Fitting a nanobody to a bacterial YprB ribonuclease H-like domain

A surface that mixes greasy side chains with exposed backbone poses a double problem: a binder must cover the nonpolar parts without stranding polar groups that would otherwise bond to water. This site on the bacterial YprB ribonuclease H-like domain-containing protein is such a surface. All structures and outcomes here are computed predictions, and none comes from an experiment.

Target sequence: MEKSKNILVLDVETQKSFKEIGKSKAMSLSKLKVSVVCTYDYLPGEYASYEEKDMVKFEQRLQTADLLVGFNIRRFDMAVLQPYLFKTVDQLPVLDLLDDIEKARGHRASLDSVARATVKEGKSGDGVEALVLFKEGRMEELKKYCLDDVRLTKNVYEYGCREGKVYFTSTWDFKTYEIPVNWKQATSEFLQRKSALKTDFPTSLF

Starting nanobody: QVQLQESGGGLVQAGGSLRLSCAASGNILSNNPAGWYRQAPGKEREFVAAINLAVFTIYADSVKGRFTISRDNAKNTVYLQMNSLKPEDTAVYYCASNSGTYWGQGTQVTVSS

Structure prediction before any mutation:
Amino acid sequence: MEKSKNILVLDVETQKSFKEIGKSKAMSLSKLKVSVVCTYDYLPGEYASYEEKDMVKFEQRLQTADLLVGFNIRRFDMAVLQPYLFKTVDQLPVLDLLDDIEKARGHRASLDSVARATVKEGKSGDGVEALVLFKEGRMEELKKYCLDDVRLTKNVYEYGCREGKVYFTSTWDFKTYEIPVNWKQATSEFLQRKSALKTDFPTSLF
Amino acid sequence: QVQLQESGGGLVQAGGSLRLSCAASGNILSNNPAGWYRQAPGKEREFVAAINLAVFTIYADSVKGRFTISRDNAKNTVYLQMNSLKPEDTAVYYCASNSGTYWGQGTQVTVSS
């Protein structure tokens, strides 16, 4: 994957769980609130983290990316982000890595199970959940957790682009399944499109 | 039919204050980002301020520190508090919602020296 491409890998952590906000998923996701957003930006080749207070700066980068890559971001991360944004997420150029796994297997998989099976890496740390880290004010540990998820997502994405496939180990039968993916071609198609979001949004009609 | 209606404009002396209001029929202001724009005679419409659902705000550099945007979702209303007004703030002020999908008719603000 070319490091000079305008591609942003992202992951969002929340302040609240589903249990805390009720039962309607479509309405409820926007109420989870951002604790931290982490990115890997292929243009400068750098990781970054953004707290809730930094969401204006984050949106400036989000709305100018030619492609957004993530794991389960189409349904989850975009909905959590929408209240913080000045432009709608509906037109953002998203490649959600979970989509291909869900299509092939008929069910969802965790990033950890895909990363372990595909790139032989898993989530690091002692298993303290992101919500616990946020509740306890342990923001540096939360950022490290979130950046680790971005790193795993980036590595799975690059593997899938290179090899045309990823793997998933089922927790039900403990078998490893090969999932064909076409992320290299999908990426090329996104990058060939003009981004409608390349201008600084504070200087346009908004 | 969604309608946005500005009010609170008028004539004020430099250094003075005005508070603009934008009310809507329906829930357009309570469910979407909203903003204020202005257009002086012979100039293009320019961004003034915006507020999103999480109550984050952005301002044009020319008004930062003098103007404050706020919202009252229970009243489906957005406000612009304008302090320390200058003659160069003279313009028609427009309320907009949903990234410019909906616009009001505008309210005149005239700041005399």
């Amino acid at each position: 994957m070319e490091k000079s491409k305008n591609i942003l890998v992202l992951d969002v952590e929340t302040q609240k769980s589903f249990k805390e906000i009720g039962k309607s998923k479509a309405m409820s996701l926007s109420k989870l609130k951002v604790s931290v957003v982490c990115t890997y930006d292929y243009l400068p080749g750098e990781y970054a983290s953004y707290e809730e207070k930094d969401m204006v700066k984050f949106e400036q980068r989000l709305q100018t990316a030619d492609l957004l890559v993530g794991f389960n971001i189409r349904r989850f991360d975009m909905a959590v982000l929408q209240p913080y944004l000045f432009k709608t997420v509906d037109q953002l150029p998203v490649l959600d890595l979970l989509d291909d796994i869900e299509k092939a297997r008929g069910h969802r998989a965790s990033l950890d199970s895909v990363a372990r099976a595909t790139v032989k890496e898993g989530k690091s740390g002692d298993g303290v959940e992101a919500l616990v880290l946020f509740k306890e004010g342990r923001m540096e540990e939360l950022k490290k957790y979130c950046l680790d998820d971005v790193r795993l997502t980036k590595n799975v994405y690059e593997y899938g682009c290179r090899e045309g496939k990823v793997y998933f180990t089922s927790t039900w039968d403990f078998k490893t399944y090969e999932i064909p993916v076409n992320w290299k071609q999908a990426t090329s198609e996104f990058l060939q499109r003009k981004s409608a979001l390349k201008t600084d949004f504070p200087t346009s009609l908004f | 039919q969604v309608q946005l209606q500005e009010s609170g404009g008028g004539l004020v002396q430099a250094g003075g204050s005005l508070r603009l209001s934008c009310a809507a029929s329906g829930n357009i202001l309570s469910n979407n980002p909203a903003g204020w724009y202005r257009q002086a005679p012979g100039k293009e419409r320019e961004f003034v301020a915006a507020i999103n659902l999480a109550v984050f705000t952005i301002y044009a550099d020319s008004v930062k520190g003098r103007f404050t945007i706020s919202r009252d979702n229970a009243k489906n209303t957005v406000y612009l508090q304008m302090n320390s007004l200058k003659p160069e703030d003279t313009a028609v002020y427009y309320c907009a919602s949903n990234s410019g999908t909906y616009w009001g008719q505008g309210t005149q603000v005239t700041v005399s020296s």

Numbering runs sequentially along each chain, with no antibody scheme. The nanobody starts with its second binding loop, CDR2, against target Pro83, Tyr84 and Phe86, assisted by the CDR1 and CDR3 loops and the framework. Each step is compared with the baseline, the best design so far.

Q: Step 1 changes asparagine 52 to isoleucine and isoleucine 58 to glycine in CDR2, and serine 99 to phenylalanine in CDR3. Asn52 hydrogen-bonds to the backbone of target Tyr84, Ile58 covers target Val56 and Phe86, and Ser99 bonds to the Phe86 backbone. What happens?

A: Predicted binding is far weaker, and the mutations are dropped. No reliable binding arrangement emerges. Lost hydrogen bonds or lost nonpolar cover could each be responsible.

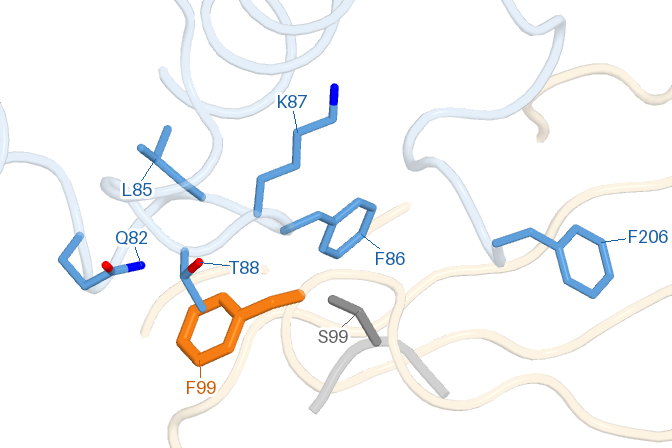
Serine 99 to phenylalanine, with the old side chain gray, the new one orange, and target residues including Gln82, Phe86 and Thr88 blue. Throughout, dashed lines are the polar contacts of just the one model drawn; the text goes by what most predictions agree on, which may be fewer bonds.

Q: Step 2 changes isoleucine 51 to leucine, asparagine 52 to leucine and leucine 53 to tyrosine, all in CDR2. Ile51 grazes target Phe86, Asn52 lies against target Tyr84 and Phe86, and Leu53 rests on target Pro83, bonding backbone to backbone. How does this fare?

A: It underperforms badly in silico and cannot be placed with confidence, so the starting design stays. Losing Asn52 is a suspect shared with step 1, though neither step isolates it.

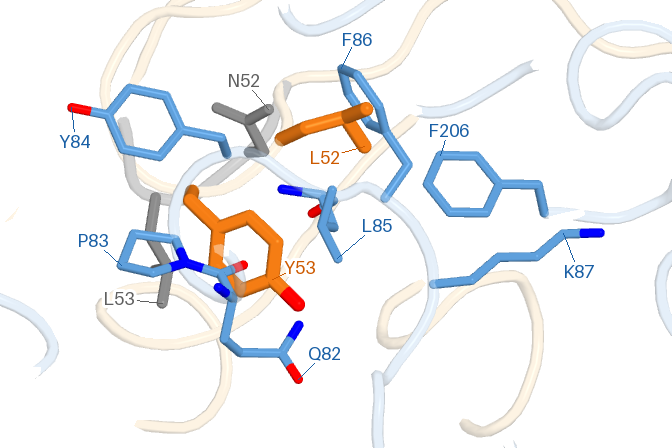
Asparagine 52 to leucine and leucine 53 to tyrosine, overlaid on the earlier pose beside target Pro83, Tyr84 and Phe86.

Q: Step 3 changes asparagine 31 to threonine, phenylalanine 56 to isoleucine and serine 99 to asparagine. Asn31 in CDR1 has no lasting contact, Phe56 in CDR2 meets target Lys53, Val56 and Tyr84, and Ser99 bonds to the backbone of target Phe86. What is the effect?

A: The variant is predicted to bind more tightly and becomes the baseline. Ile56 sits against target Met55, Tyr84 and Phe86, while Asn99 touches target Lys87 and hydrogen-bonds to Thr88. Binder Phe47 gains target Thr203, and Thr31 remains unengaged. The smaller, branched isoleucine may fit the nonpolar patch better, but the credit cannot be divided.

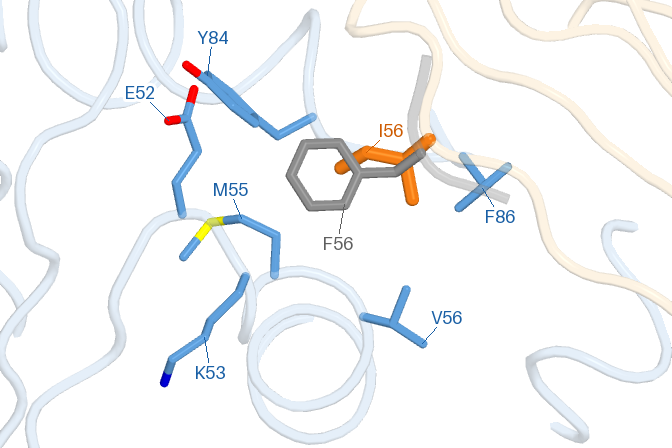
Phenylalanine 56 to isoleucine among target Lys53, Met55, Val56, Tyr84 and Phe86.

Q: Step 4 changes threonine 101 to proline, at a CDR3 position with no consistent target contact. Does it matter?

A: The mutation is predicted to be tolerated, without gain, and is not kept. Pro101 also finds no partner, and binder Trp103 loses target Phe206, a contact that apparently matters little.

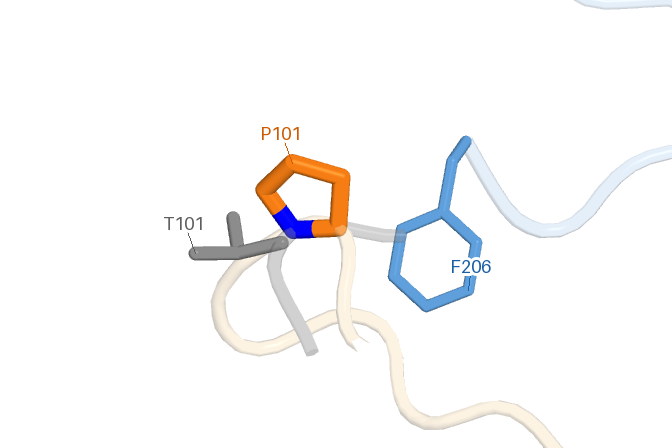
Threonine 101 to proline, shown with target Phe206.

Q: Step 5 changes valine 55 to serine in CDR2 and asparagine 98 to leucine in CDR3. Val55 has no regular partner, and Asn98 only brushes target Thr88 and Phe206. What follows?

A: Predicted binding is stronger, and both mutations carry forward. Ser55 stays unengaged, Leu98 lightly touches target Phe86, Phe201 and Leu205, and binder Phe47 and Ile58 lose target Thr203 and Pro202, respectively. Leucine may suit these greasy neighbours, but the contacts do not clearly explain the gain.

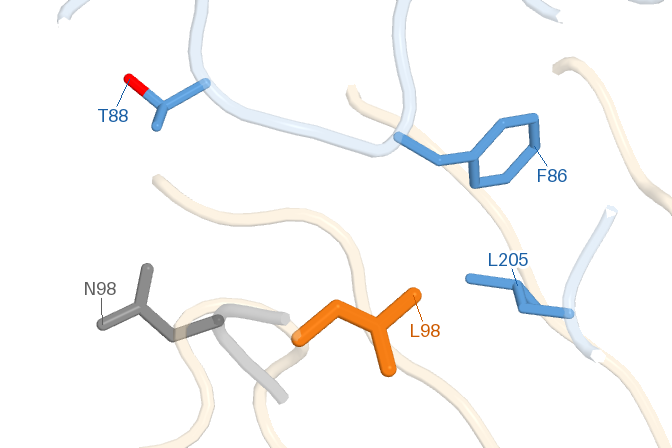
Asparagine 98 to leucine near target Phe86, Thr88 and Leu205.

Q: Step 6 changes asparagine 52 to leucine, leucine 98 to valine and asparagine 99 to tryptophan. Asn52 bonds to the backbone of target Tyr84 and lies along Leu85 and Phe86. Leu98 has its light nonpolar contacts, and Asn99 now merely skims target Asp200. How does the variant compare?

A: It is predicted to bind far more weakly and is discarded. With no dependable pose to inspect, the cause is uncertain, although Asn52 is again missing.

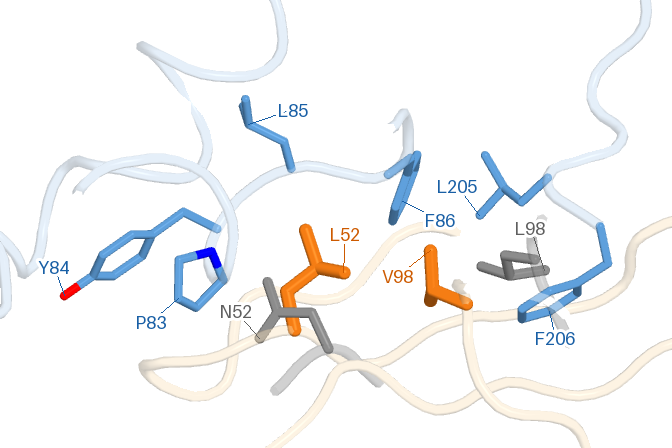
Asparagine 52 to leucine and leucine 98 to valine, with target Tyr84, Leu85, Phe86 and Leu205.

Q: Step 7 changes leucine 53 to phenylalanine. Leu53 leans on target Pro83 and shares a backbone hydrogen bond with it. What does a ring do here?

A: It is predicted to be severely damaging, so leucine stays. Phe53 keeps the bond and adds target Lys33 and Tyr84, but the nanobody shifts. Despite some new contacts elsewhere, binder Ala54 loses its backbone bond to Pro83, and binder Ile56 leaves target Met55 and Tyr84. Accommodating the ring seems to pull the loop out of register.

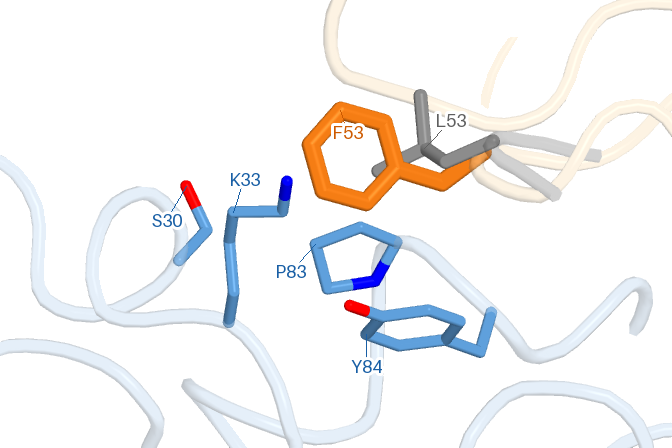
Leucine 53 to phenylalanine, with the old binder overlaid on the new pose near target Lys33, Pro83 and Tyr84.

Q: Step 8 changes asparagine 99 to phenylalanine, replacing a CDR3 side chain that scarcely reaches target Asp200. What is the result?

A: The mutation is predicted to be advantageous and joins the baseline. Phe99 lies against target Gln82, Lys87 and Thr88. These polar residues also have carbon-rich stretches, which probably offer a broad ring a useful surface.

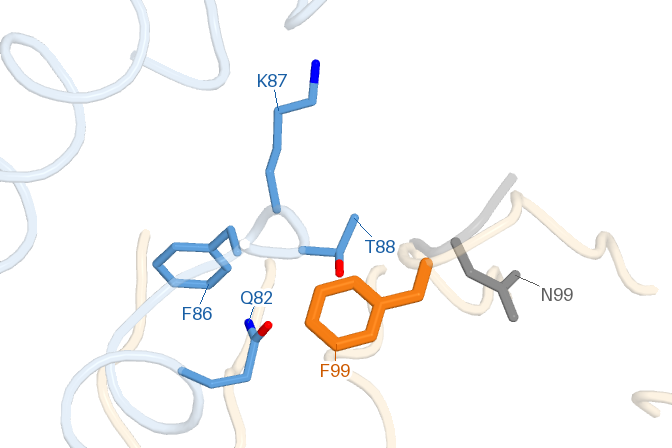
Asparagine 99 to phenylalanine beside target Gln82, Phe86, Lys87 and Thr88.

Q: Step 9 changes phenylalanine 99 to tyrosine, adding a hydroxyl to the ring that covers target Gln82, Lys87 and Thr88. Does anything change?

A: Predicted binding is about the same, and phenylalanine remains. Tyr99 keeps those contacts, adds target Phe86 and hydrogen-bonds to the side chain and backbone of Gln82, while binder Ala54 loses its close packing with target Pro83. The new bonds may only repay the cost of displacing water.

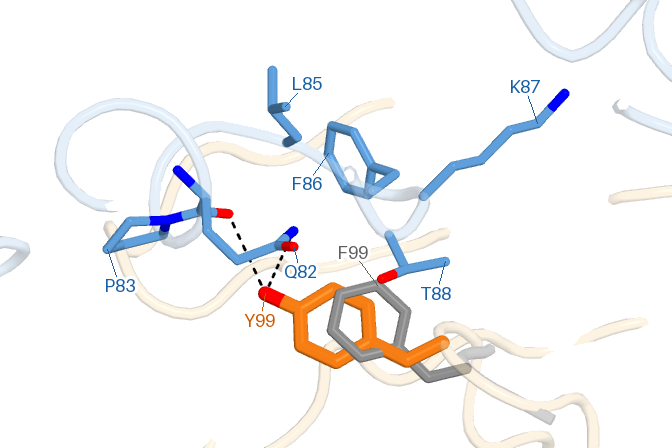
Phenylalanine 99 to tyrosine with target Gln82, Pro83, Phe86, Lys87 and Thr88.

Q: Step 10 changes alanine 50 to lysine and isoleucine 56 to valine in CDR2. Both old residues touch target Phe86, and Ile56 also meets target Met55 and Tyr84. How does the pair do?

A: Predicted binding is much weaker, with no convincing pose, and neither mutation is kept. A long, charged lysine plausibly crowds Phe86, though the shorter valine may contribute.

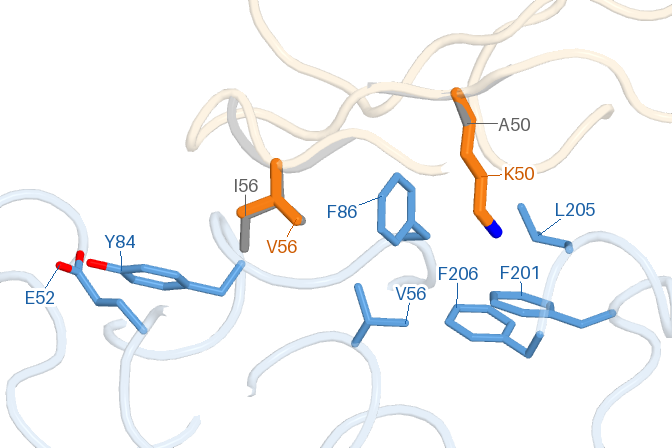
Alanine 50 to lysine and isoleucine 56 to valine, overlaid on the earlier pose near target Val56, Tyr84 and Phe86.

Q: Step 11 changes only asparagine 52 to isoleucine. Asn52 bonds to the backbone of target Tyr84 and nestles against Leu85 and Phe86. What happens?

A: This mutation alone is predicted to be highly damaging and is rejected. The nanobody has no trustworthy placement. Isoleucine is similar in size but lacks the amide, suggesting that the hydrogen bond anchors the loop.

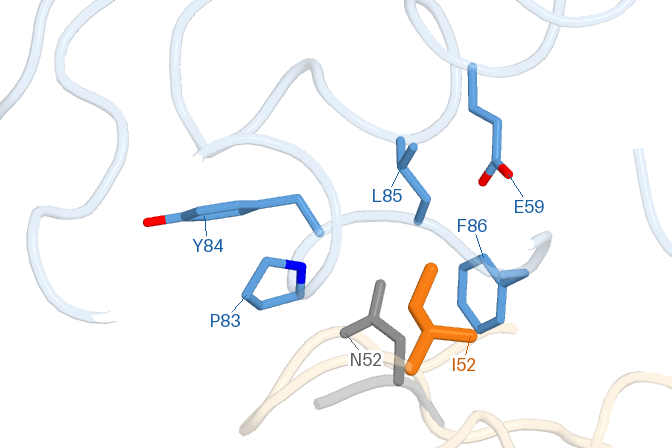
Asparagine 52 to isoleucine, overlaid on the earlier pose beside target Tyr84, Leu85 and Phe86.

Q: Step 12 changes asparagine 52 to tyrosine, exchanging the amide bonded to target Tyr84 for a ring with a hydroxyl. How does that compare with the baseline?

A: It underperforms by a wide margin in silico, again without a credible pose, so Asn52 stays. The hydroxyl probably sits too far out, on too bulky a group, to replace the amide.

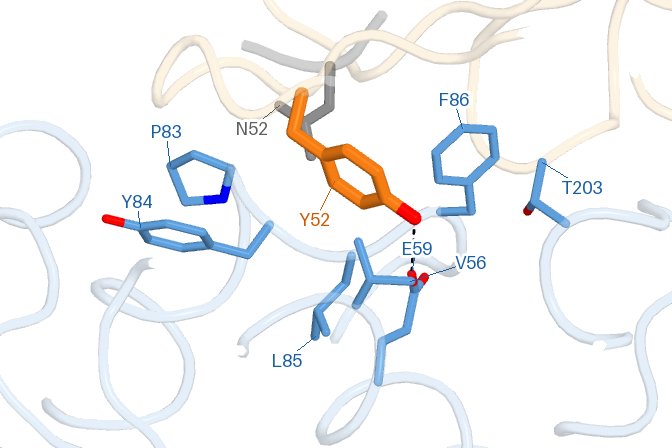
Asparagine 52 to tyrosine among target Val56, Glu59, Tyr84 and Phe86.

Q: Step 13 changes leucine 53 to tyrosine and phenylalanine 99 to tyrosine. Leu53 contacts target Pro83, and Phe99 covers target Gln82, Lys87 and Thr88. What is the combined effect?

A: The variant is predicted to bind more weakly and is set aside. Tyr53 retains the Pro83 contacts, and Tyr99 hydrogen-bonds to target Gln82 and the Leu85 backbone. Since Tyr99 alone is neutral, Tyr53 is the likelier cause, though its contacts do not show why.

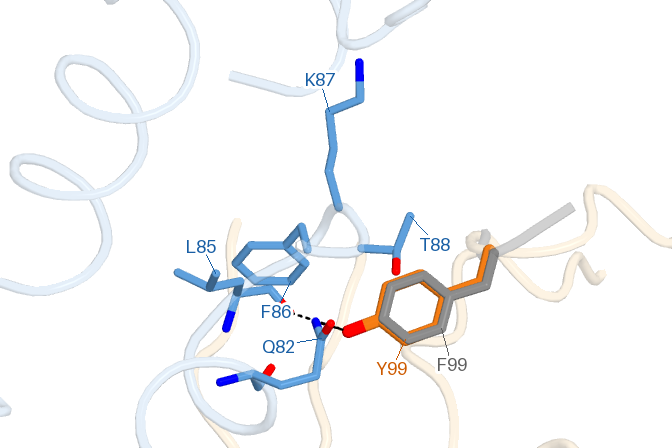
Phenylalanine 99 to tyrosine near target Gln82, Leu85, Lys87 and Thr88.

Q: Step 14 changes leucine 53 to isoleucine, isoleucine 56 to leucine and phenylalanine 99 to proline. Leu53 meets target Pro83; Ile56 meets target Met55, Tyr84 and Phe86; and Phe99 meets target Gln82, Lys87 and Thr88. What results?

A: Predicted binding is far weaker, and the baseline holds. Ile53 touches Pro83 and Tyr84 but lacks the backbone bond, Leu56 trades the aromatic residues for target Lys53 and Val56, and Pro99 reaches only Thr88. Any of these losses could contribute.

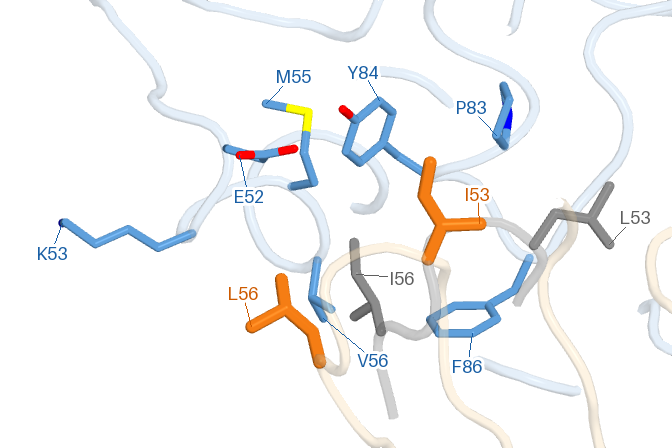
Isoleucine 56 to leucine and leucine 53 to isoleucine, with target Met55, Val56, Pro83 and Tyr84.

Q: Step 15 changes isoleucine 51 to tryptophan, at a CDR2 position in faint contact with target Phe86. What does the added bulk do?

A: Predicted binding is essentially unchanged, and the mutation is not adopted. Trp51 still only grazes Phe86, while binder Leu98 settles against that ring. Side chain 51 probably points away from the interface.

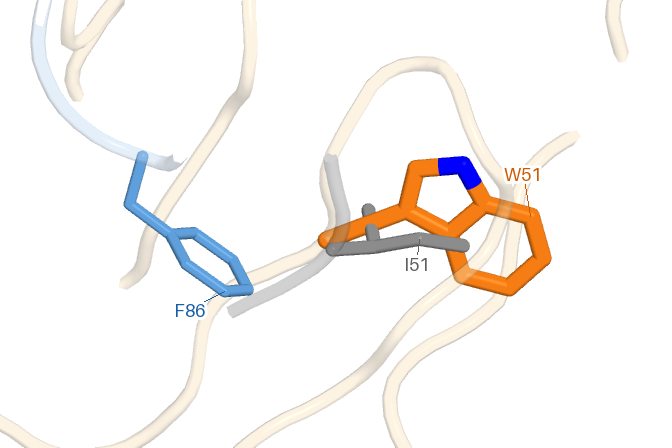
Isoleucine 51 to tryptophan, shown with target Phe86.

Q: Step 16 changes only isoleucine 56 to leucine, moving the branch of a side chain that touches target Met55, Tyr84 and Phe86. How does it fare?

A: The swap is predicted to be tolerated, with no advantage, so isoleucine stays. Leu56 keeps Met55 and Tyr84 but loses Phe86. Similar nonpolar bulk seems sufficient, and this mutation alone does not explain step 14.

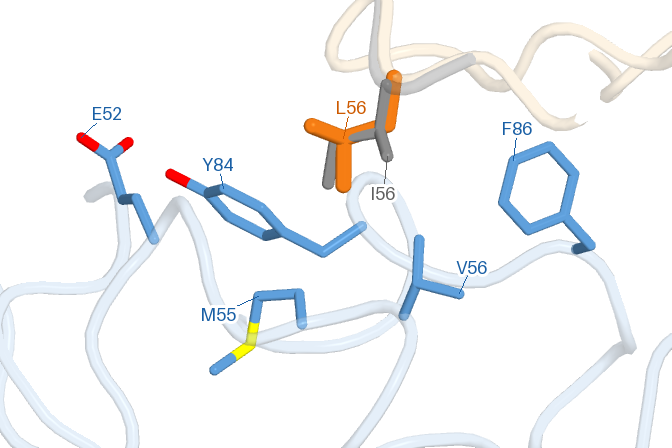
Isoleucine 56 to leucine beside target Met55, Val56, Tyr84 and Phe86.

The best design is the one from step 8, predicted to bind far more tightly than the start. Its net mutations are asparagine 31 to threonine, valine 55 to serine, phenylalanine 56 to isoleucine, asparagine 98 to leucine and serine 99 to phenylalanine.

Final nanobody: QVQLQESGGGLVQAGGSLRLSCAASGNILSTNPAGWYRQAPGKEREFVAAINLASITIYADSVKGRFTISRDNAKNTVYLQMNSLKPEDTAVYYCASLFGTYWGQGTQVTVSS

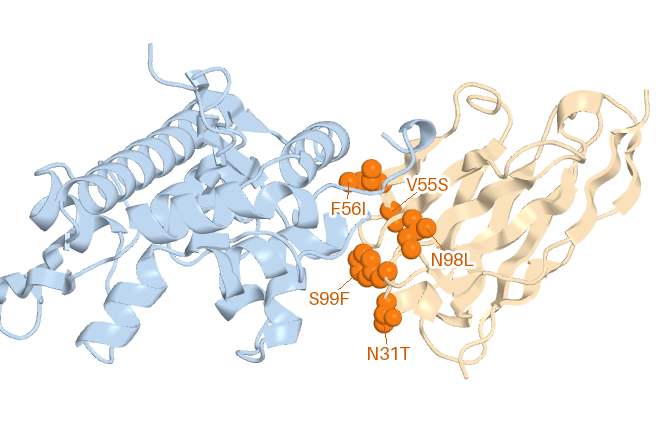
The whole final complex, with the target pale blue, the binder pale orange and side chains that differ from the start as orange spheres.

The predictions favor a binder that hydrogen-bonds to the target backbone at Pro83 and Tyr84 and surrounds target Phe86 with nonpolar groups. Binder Asn52 and the backbones of Leu53 and Ala54 supply the bonds. Binder Pro33, Ala50, Ile56 and Ile58 enclose Phe86, while Phe47 and Ile58 meet target Leu205.

On the binder, the favored side chains are asparagine at 52, leucine at 53, isoleucine or leucine at 56, and phenylalanine or tyrosine at 99, facing target Gln82, Lys87 and Thr88. Positions 51 and 101 accept the mutations tried without benefit. The predictions argue against replacing Asn52 or putting a ring at 53 and, less certainly because they appear only in combinations, against lysine at 50, glycine at 58 and proline at 99. Preserving the fit of CDR2 appears to matter more than adding contacts.